# Substitutions in a nanobody against bacterial glucose 1-dehydrogenase

The target was a bacterial glucose 1-dehydrogenase, an enzyme that oxidizes glucose using a nicotinamide cofactor. The site was a mixture of loops and helices, offering exposed backbone, hydrophobic side chains and some acidic residues.

Target sequence: MNNSQKQVALITGGGSGIGRVTALVLAQKGIRVVLGNRRKELGEETVNLIRDAGGEAVFQQTDVSKAADVKALMEKAVETFGRIDFAFNNAGVGAASLLAEQNEEDFDYLFSVNVKGVWLSMKYEIQQMLKQGHGIIVNNISVHGFRTIFPGVSIYTATKHAVLALTKAAAFEYAKYGIRVNGIAPGPIETDMLKASADTIGGIETWSNMLPMKRIGKPEEVANSVLWLFSDAASFINGHILAIDGGFLAQ

The binder was a nanobody of 120 residues, with this starting sequence: ELQLVESGGGLVQAGGSLTVSCAASGRTSSILDVGWSRQAPGKERELVAGIINYSITVYADTVKGRFTISRDNAKNTLYLQMNSLKPEDTAMYYCAAASLEPYTTVRTYWGQGTQVTVSG

In silico complex, binder last:
């Protein structure tokens, strides 16, 4: 029984975009937030936004590709709030280059962050959740975890297919211990809050025209789905990757 | 840090042709979308042409059929071939690149511009 103790969410990539908005949405529901991301100023900005709205948050500078950093992030969560009920593994990076022109450095970089980083995060999150007998993980995968959509993103696409596989595997292995593991597959989301009106090269219009709904999504539309996946309303959902894509994958 | 430098602008007679180019240096591997915009004196900056996700080309209606955007990935260089130039095409031409990190921040980088003047 823990009615006197608020629930705790760990978010990677929480310094901007989907991660920041998800941290804010969770904090508005009374969930205490632990943030891990590479840029200290952006992480502290998210903490300040949460605290200014009356929520509780802490930040730990974290490169998810480094086991020591991920371990330190978990230690920060346990030291500060005593538990981890929810985890949103959202950190990720991209690179664009036709396959025959790609270099090993980009390959290693994307796999180290997008695949190893999620694997390390889940490893330590599950270790803590096993001690608690409860936990819920959501991995941010992308529509690229399901399809090859554009030339130039083969490494990124491969990393997202790998995370889809890891999500299903973890869900299968730990279900009997009270741990749920799901993913989200966002389509194009307007994540630059400062530059939303600056479609200077036609990218947003091009993406909008490709979607059945004829618009790109908002970060809040993703954040609300993550909140729902963490809730008791989704208690029988495990090993599922929820498309949040304006109908893109239905085509 | 990504840097963009335009070159190839100049004076050309109406009906003539000109190629402008944009060299990208620094961290170019995160670029997904590239394009050209232009700004005439007293006007707002407007899209001219773009390459989205390495494959989808877009053009402003005012330049369709006359301008061709292309990209040389080995040289990290973006080109705009401008044919059948009109006095209305006179503007400062700016190169732009957008880094589209999945479900994170989109960052747009701009060059300093290259002037194209079409005399009639």
């Amino acid at each position: 029984m823990n009615n006197s103790q608020k629930q705790v969410a760990l978010i990677t990539g929480g310094g901007s975009g989907i991660g920041r908005v998800t941290a804010l949405v969770l904090a508005q529901k009374g969930i205490r937030v632990v943030l891990g991301n590479r840029r200290k100023e952006l992480g502290e900005e998210t903490v300040n936004l949460i605290r200014d709205a009356g929520g509780e948050a802490v930040f730990q500078q974290t490169d998810v590709s480094k086991a020591a950093d991920v371990k330190a992030l978990m230690e920060k969560a346990v030291e500060t709030f005593g538990r981890i009920d929810f985890a949103f593994n959202n950190a990720g990076v991209g690179a664009a280059s036709l396959l025959a022109e790609q270099n090993e450095e980009d390959f290693d970089y994307l796999f180290s962050v997008n695949v190893k980083g999620v694997w390390l995060s889940m490893k330590y999150e599950i270790q803590q959740m096993l001690k608690q007998g409860h936990g819920i993980i959501v991995n941010n995968i992308s529509v690229h975890g399901f399809r090859t959509i554009f030339p130039g993103v083969s490494i990124y696409t491969a990393t997202k297919h790998a995370v889809l596989a890891l999500t299903k595997a973890a869900a299968f292995e730990y279900a009997k211990y009270g741990i749920r593991v799901n993913g989200i597959a966002p389509g194009p989301i307007e994540t630059d809050m400062l530059k939303a009106s600056a479609d200077t090269i036609g990218g947003i219009e091009t993406w909008s025209n490709m979607l059945p709904m004829k618009r790109i999504g908002k970060p809040e539309e993703v954040a609300n789905s993550v909140l729902w996946l963490f809730s008791d309303a989704a208690s029988f959902i495990n090993g599922h990757i929820l498309a949040i894509d304006g109908g893109f994958l239905a085509q | 840090e990504l840097q963009l430098v335009e070159s190839g602008g100049g004076l050309v007679q109406a009906g003539g042709s000109l190629t402008v180019s944009c060299a990208a240096s620094g961290r170019t591997s995160s670029i997904l979308d590239v394009g050209w915009s232009r700004q005439a004196p007293g006007k707002e900056r407007e899209l001219v042409a773009g390459i989205i996700n390495y494959s989808i080309t877009v053009y402003a209606d005012t330049v369709k059929g006359r301008f061709t955007i292309s990209r040389d990935n080995a040289k990290n260089t973006l080109y705009l071939q401008m044919n059948s130039l009109k006095p209305e095409d006179t503007a400062m031409y700016y190169c732009a690149a957008a880094s589209l990190e999945p479900y994170t921040t989109v960052r747009t980088y701009w060059g300093q511009g290259t002037q194209v003047t079409v005399s009639g």

All structures and effects described here were computed, and none was checked by experiment. Residues are numbered sequentially along each chain, without an antibody numbering scheme. Every substitution was in the binder, and each variant was built on and compared with the current lead, the best design up to that point.

## P to G at position 102

Replacing P with G at position 102, in CDR3, had a positive predicted effect. The proline had rested against target Y156, whereas the glycine had no lasting partner, and the nanobody shifted on the site. Binder L47 now met target G202, while binder I52 and I56 reached target W207 and M210, respectively. In exchange, binder S29 gave up its hydrogen bonds to target A96 and D106, and binder Y54 lost touch with target A96.

Proline restricts the backbone, so removing it may have let the loop relax and the hydrophobic residues of CDR2 settle more fully. This variant became the current lead.

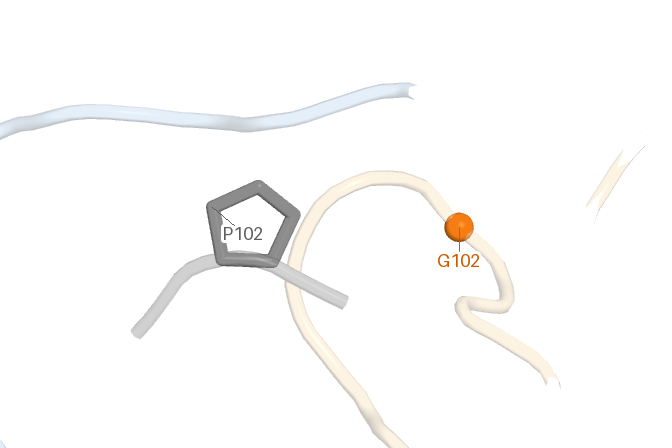
P to G at position 102, with the old binder laid onto the new pose, the old side chain in gray and the new residue in orange; target residues, blue in close-ups, are too distant to be drawn here. The close-ups each come from a single predicted structure, whose polar contacts are dashed; only those that persist from model to model count as bonds in the text.

## S to I at position 55

For S to I at position 55, in CDR2, the predicted effect was strongly negative. The serine had sat against target P151, and with isoleucine the nanobody could no longer be placed with confidence. A hydrophobic residue can be a good partner for proline, but isoleucine branches close to the backbone and may have been too bulky here. With no reliable structure, that remained a guess. The lead kept S55.

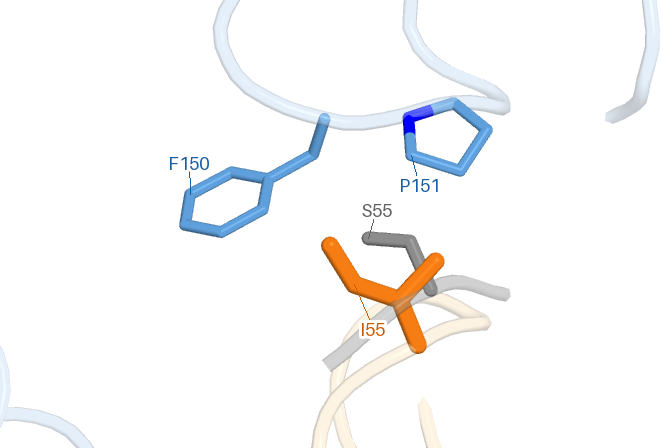
S to I at position 55, shown with target F150 and P151.

## V to Q at position 58

The substitution of V to Q at position 58, also in CDR2, had a large negative predicted effect. The valine had only grazed target I201 and T206, yet the glutamine variant had no dependable binding arrangement. Such light contacts did not explain so large a loss, although a longer, polar side chain may have been hard to accommodate beside target I201. The valine stayed.

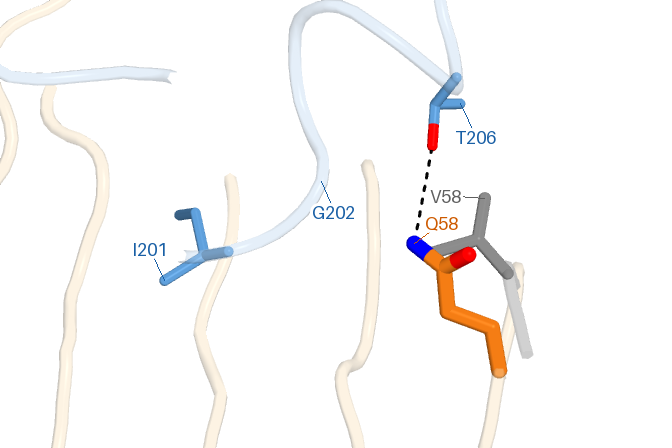
V to Q at position 58, shown with target I201, G202 and T206.

## D to N at position 33

In CDR1, D to N at position 33 gave a positive predicted effect. The aspartate had formed a hydrogen bond with target S197 and lain against target T200 and I201. The asparagine bonded to the backbone of S197 and stayed against I201. Elsewhere, binder S30 gained a hydrogen bond to the backbone of target A96 and binder A98 met target S197, while binder L32 eased away from target A96.

The two side chains are nearly the same size, but asparagine is neutral and can donate a hydrogen bond. It probably cost less to bury beside an isoleucine and made a better partner for the target backbone. N33 was carried forward alongside G102.

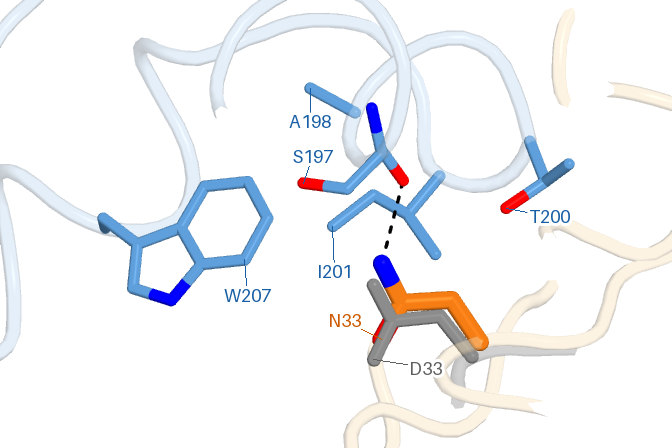
D to N at position 33, among target S197, A198, T200, I201 and W207.

## S to N at position 55

The predicted effect of S to N at position 55 was negative. Asparagine kept the serine's contact with target P151, but binder S30 lost its recently gained hydrogen bond to the backbone of target A96. Since both a larger polar residue and a larger hydrophobic one had fared worse than serine, size seemed the likeliest constraint at this position. The current lead was unchanged.

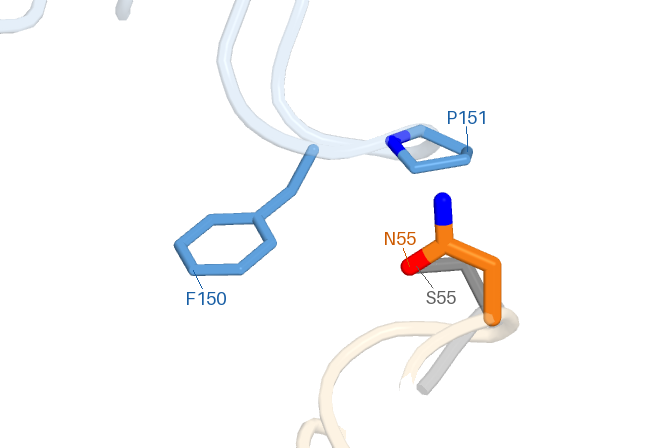
S to N at position 55, beside target F150 and P151.

## L to V at position 32

Changing L to V at position 32, in CDR1, also had a negative predicted effect. The leucine had brushed target A96 and S197, and the shorter valine retained only the light touch on A96. Binder S30 again lost a hydrogen bond to the backbone of target A96. With so little direct contact, the leucine may have mattered mainly by supporting the shape of CDR1. It was retained.

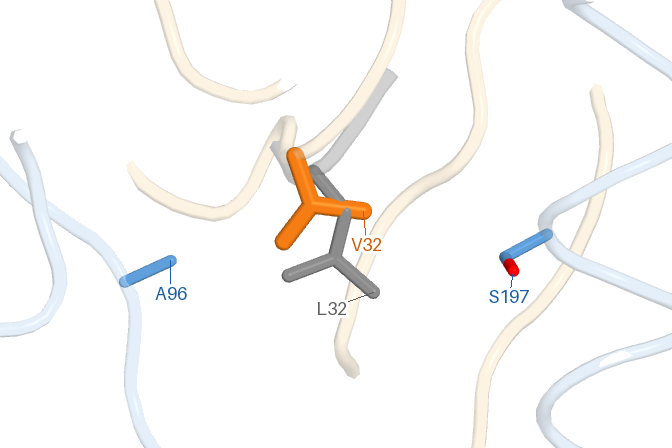
L to V at position 32, near target A96 and S197.

## T to S at position 108

With T to S at position 108, in CDR3, the predicted effect was about neutral. The threonine had made a hydrogen bond to the backbone of target A196, and the serine made one to target D199 instead. Both residues carry a small hydroxyl-bearing side chain, and one polar contact apparently stood in for the other. The lead kept T108.

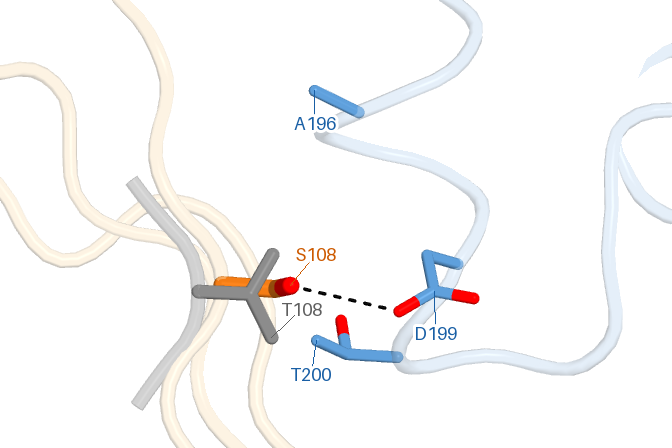
T to S at position 108, shown with target A196, D199 and T200.

## S to F at position 30

The prediction was essentially unchanged by S to F at position 30, in CDR1. The serine had bonded to the backbone of target A96 through both its own backbone and its hydroxyl. Phenylalanine lost those bonds and lay against target A95, A96 and D106, while binder Y103 lost its contact with target A95.

The surface covered by the ring may have made up for the missing bonds. The result also cautioned against blaming the setbacks with N55 and V32 solely on a lost S30 hydrogen bond. The phenylalanine was not carried forward.

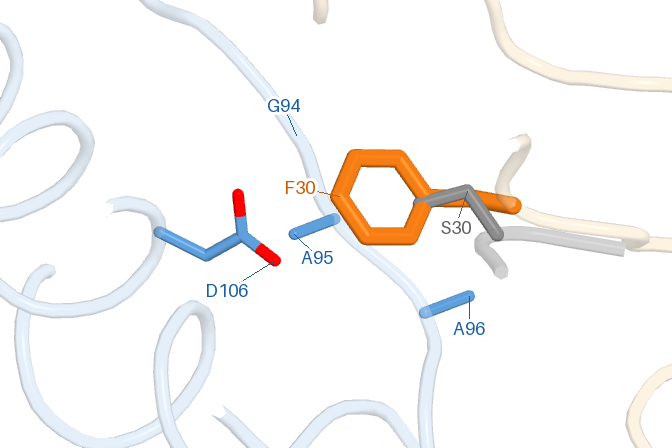
S to F at position 30, alongside target G94, A95, A96 and D106.

## S to G at position 30 and G to N at position 102

Together, S to G at position 30 and G to N at position 102 had a positive predicted effect. Binder G30 kept the backbone-to-backbone hydrogen bond with target A96, though the hydroxyl's bond was necessarily gone. Binder N102, like the glycine before it, had no persistent contact with the target.

The contacts therefore did not explain the gain. More freedom in CDR1 or less in CDR3 might have helped, but neither substitution was tested alone, so neither could take the credit. Both joined N33 in the current lead.

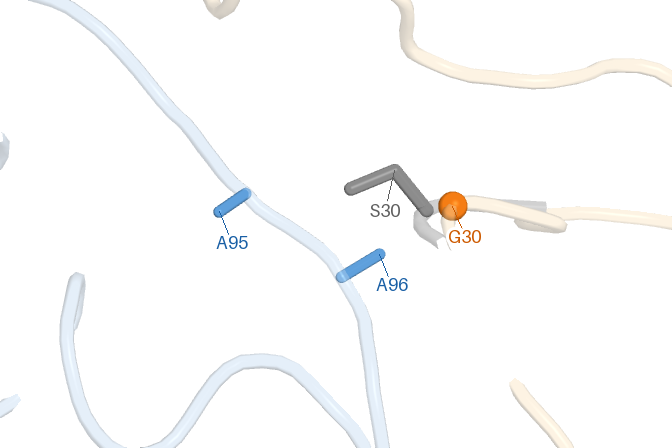
S to G at position 30, beside target A95 and A96.

## T to Y at position 108

A negative predicted effect followed from T to Y at position 108. The threonine's hydrogen bond to the backbone of target A196 gave way to a glancing contact with that residue. Binder N33 also lost its bond to target S197, binder I52 left target W207, and binder A96 left target T200. New contacts appeared, with binder S37 bonding to the backbone of target T200 and binder I52 and I56 meeting target T206, but they evidently did not compensate.

Given that serine had been tolerated, the position seemed to favor a hydroxyl close to the backbone, whereas tyrosine holds its hydroxyl at the far end of a ring. T108 stayed.

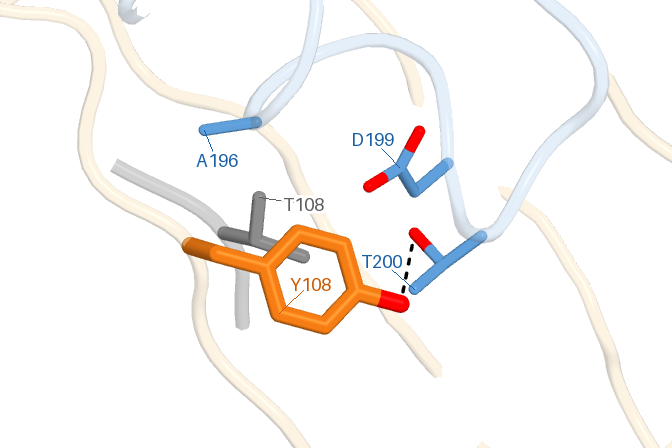
T to Y at position 108, near target A196, D199 and T200.

## A to N at position 96 and Y to K at position 103

Pairing A to N at position 96 with Y to K at position 103, both in CDR3, produced a negative predicted effect. Binder N96 lay against target T200, as the alanine had. Binder Y103 had nestled among target V93, A95, D106, Y109 and L110, with a hydrogen bond to D106 and a backbone-to-backbone bond to target G94. The lysine kept that backbone bond and most of those neighbors, and formed a salt bridge with target D106.

Losing the aromatic ring was a plausible cause, but this variant could not separate the two substitutions. Neither was kept.

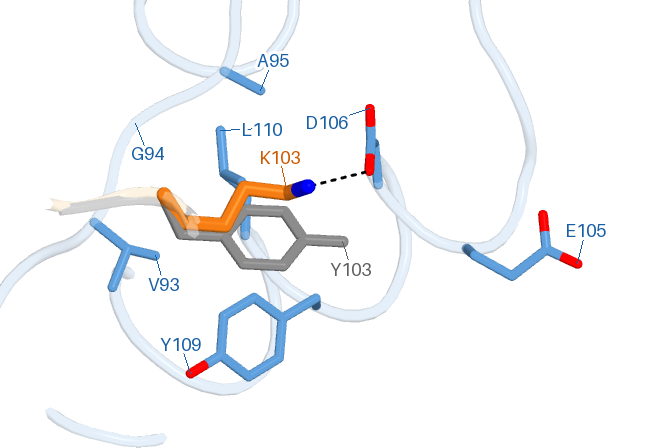
Y to K at position 103, among target V93, G94, A95, E105, D106, Y109 and L110.

## V to W at position 106

For V to W at position 106, in CDR3, the predicted effect was negative. The valine had rested on target M193, A196 and S197, and the tryptophan touched the same residues without reaching new ones. The contacts gave no clear reason for the decline, though a large, rigid ring may have fitted this helical surface less comfortably than a compact side chain. The lead retained V106.

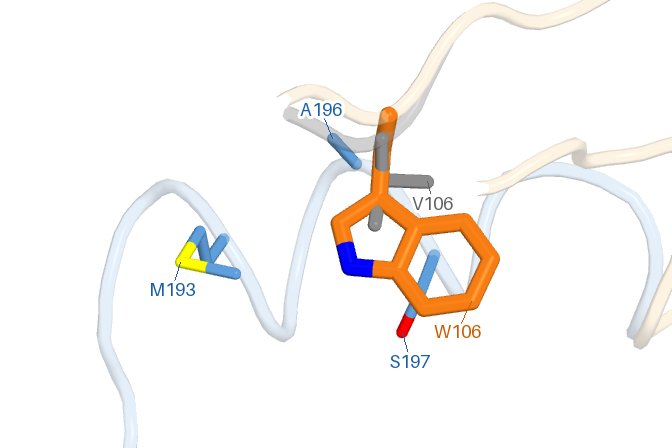
V to W at position 106, shown with target M193, A196 and S197.

## G to A at position 30 and Y to I at position 54

The predicted effect was strongly negative when G to A at position 30 was combined with Y to I at position 54. In CDR1, the alanine lost the backbone hydrogen bond to target A96 and only skimmed that residue. In CDR2, the tyrosine had covered target L98, P151 and G152, and the isoleucine no longer reached G152.

A flat ring may suit that proline and glycine surface better than a branched chain. Still, either substitution or their combination could have been responsible, and the lead took neither.

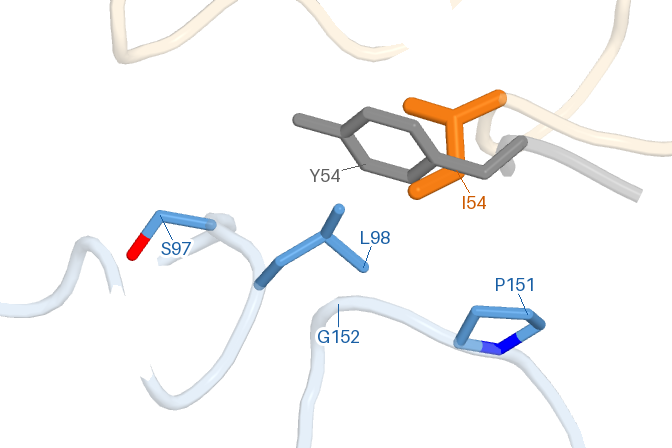
Y to I at position 54, beside target S97, L98, P151 and G152.

## G to Y at position 30 and L to F at position 100

Introducing G to Y at position 30 with L to F at position 100 had a negative predicted effect. The tyrosine gave up the backbone bond to target A96, instead leaning on target D106 and hydrogen bonding to it. In CDR3, the phenylalanine kept the leucine's contacts with target G94 and A95 and added target A96.

Two new rings near the same target loop may have crowded it. Phenylalanine had been tolerated at position 30 in an earlier lead, however, so bulk there could not simply be blamed. Both substitutions were dropped.

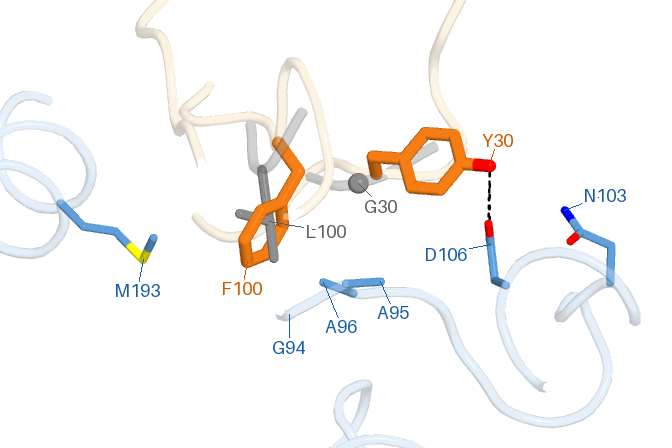
L to F at position 100 and G to Y at position 30, with target G94, A95, A96, N103, D106 and M193.

## Y to K at position 103

On its own, Y to K at position 103 had a large negative predicted effect. The lysine preserved the backbone bond with target G94 and replaced the tyrosine's hydrogen bond to target D106 with a salt bridge. It lay along target V93, G94, A95, D106 and Y109, but no longer touched target L110.

A flexible, charged chain was probably a poor replacement for a ring in these largely hydrophobic surroundings, even with an acid to pair with. The loss had been smaller with binder N96 present, suggesting that it softened the damage, though it was never tested with the tyrosine in place. Y103 stayed.

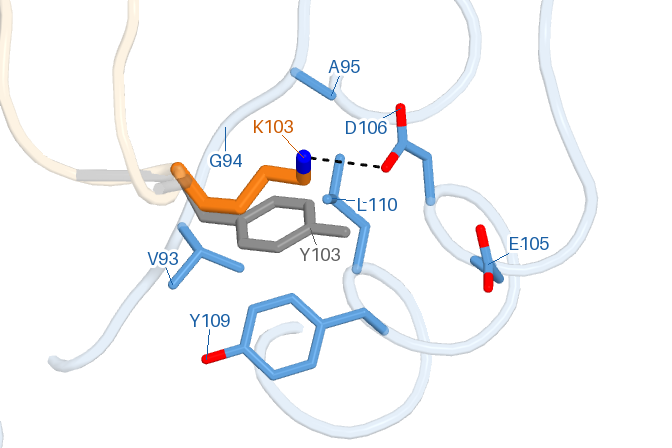
Y to K at position 103, shown with target V93, G94, A95, E105, D106, Y109 and L110.

## The resulting design and what the target favored

The best design overall differed from the start by S to G at position 30, D to N at position 33 and P to N at position 102. The combined predicted effect was strongly positive, and the interface was modelled with confidence.

Final sequence: ELQLVESGGGLVQAGGSLTVSCAASGRTSGILNVGWSRQAPGKERELVAGIINYSITVYADTVKGRFTISRDNAKNTLYLQMNSLKPEDTAMYYCAAASLENYTTVRTYWGQGTQVTVSG

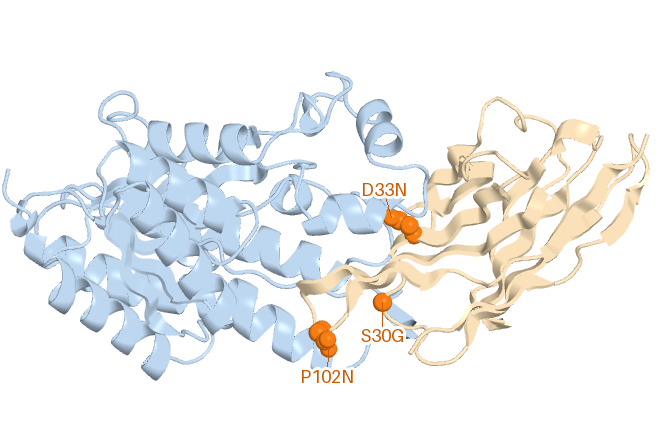
The whole final complex, with the target in pale blue, the binder in pale orange and the side chains that differ from the start as orange spheres.

Around the target loop from V93 to A96, the predictions favored backbone hydrogen bonds from binder G30 and Y103, with binder L100 and T104 alongside. The clearest preference there was for tyrosine over lysine at position 103, where the ring met hydrophobic residues while its hydroxyl could bond to target D106.

Hydrophobic side chains carried much of the remaining interface. Binder L47, I52, I56 and V58 covered the surface formed by target F150, I201, T206, W207 and M210, and binder Y54 spanned target L98, P151 and G152, although of these only position 58 was varied alone. Along target M193 to I201, the predictions favored a neutral amide at binder position 33, a compact hydrophobic residue at 106 and a short hydroxyl-bearing one at 108.

They disfavored proline at binder position 102, larger replacements for the serine at 55, glutamine at 58, valine in place of leucine at 32, and large rings at 106 or 108. Overall, the modelled site favored hydrogen bonds to its backbone and closely fitting neutral side chains over added bulk or charge.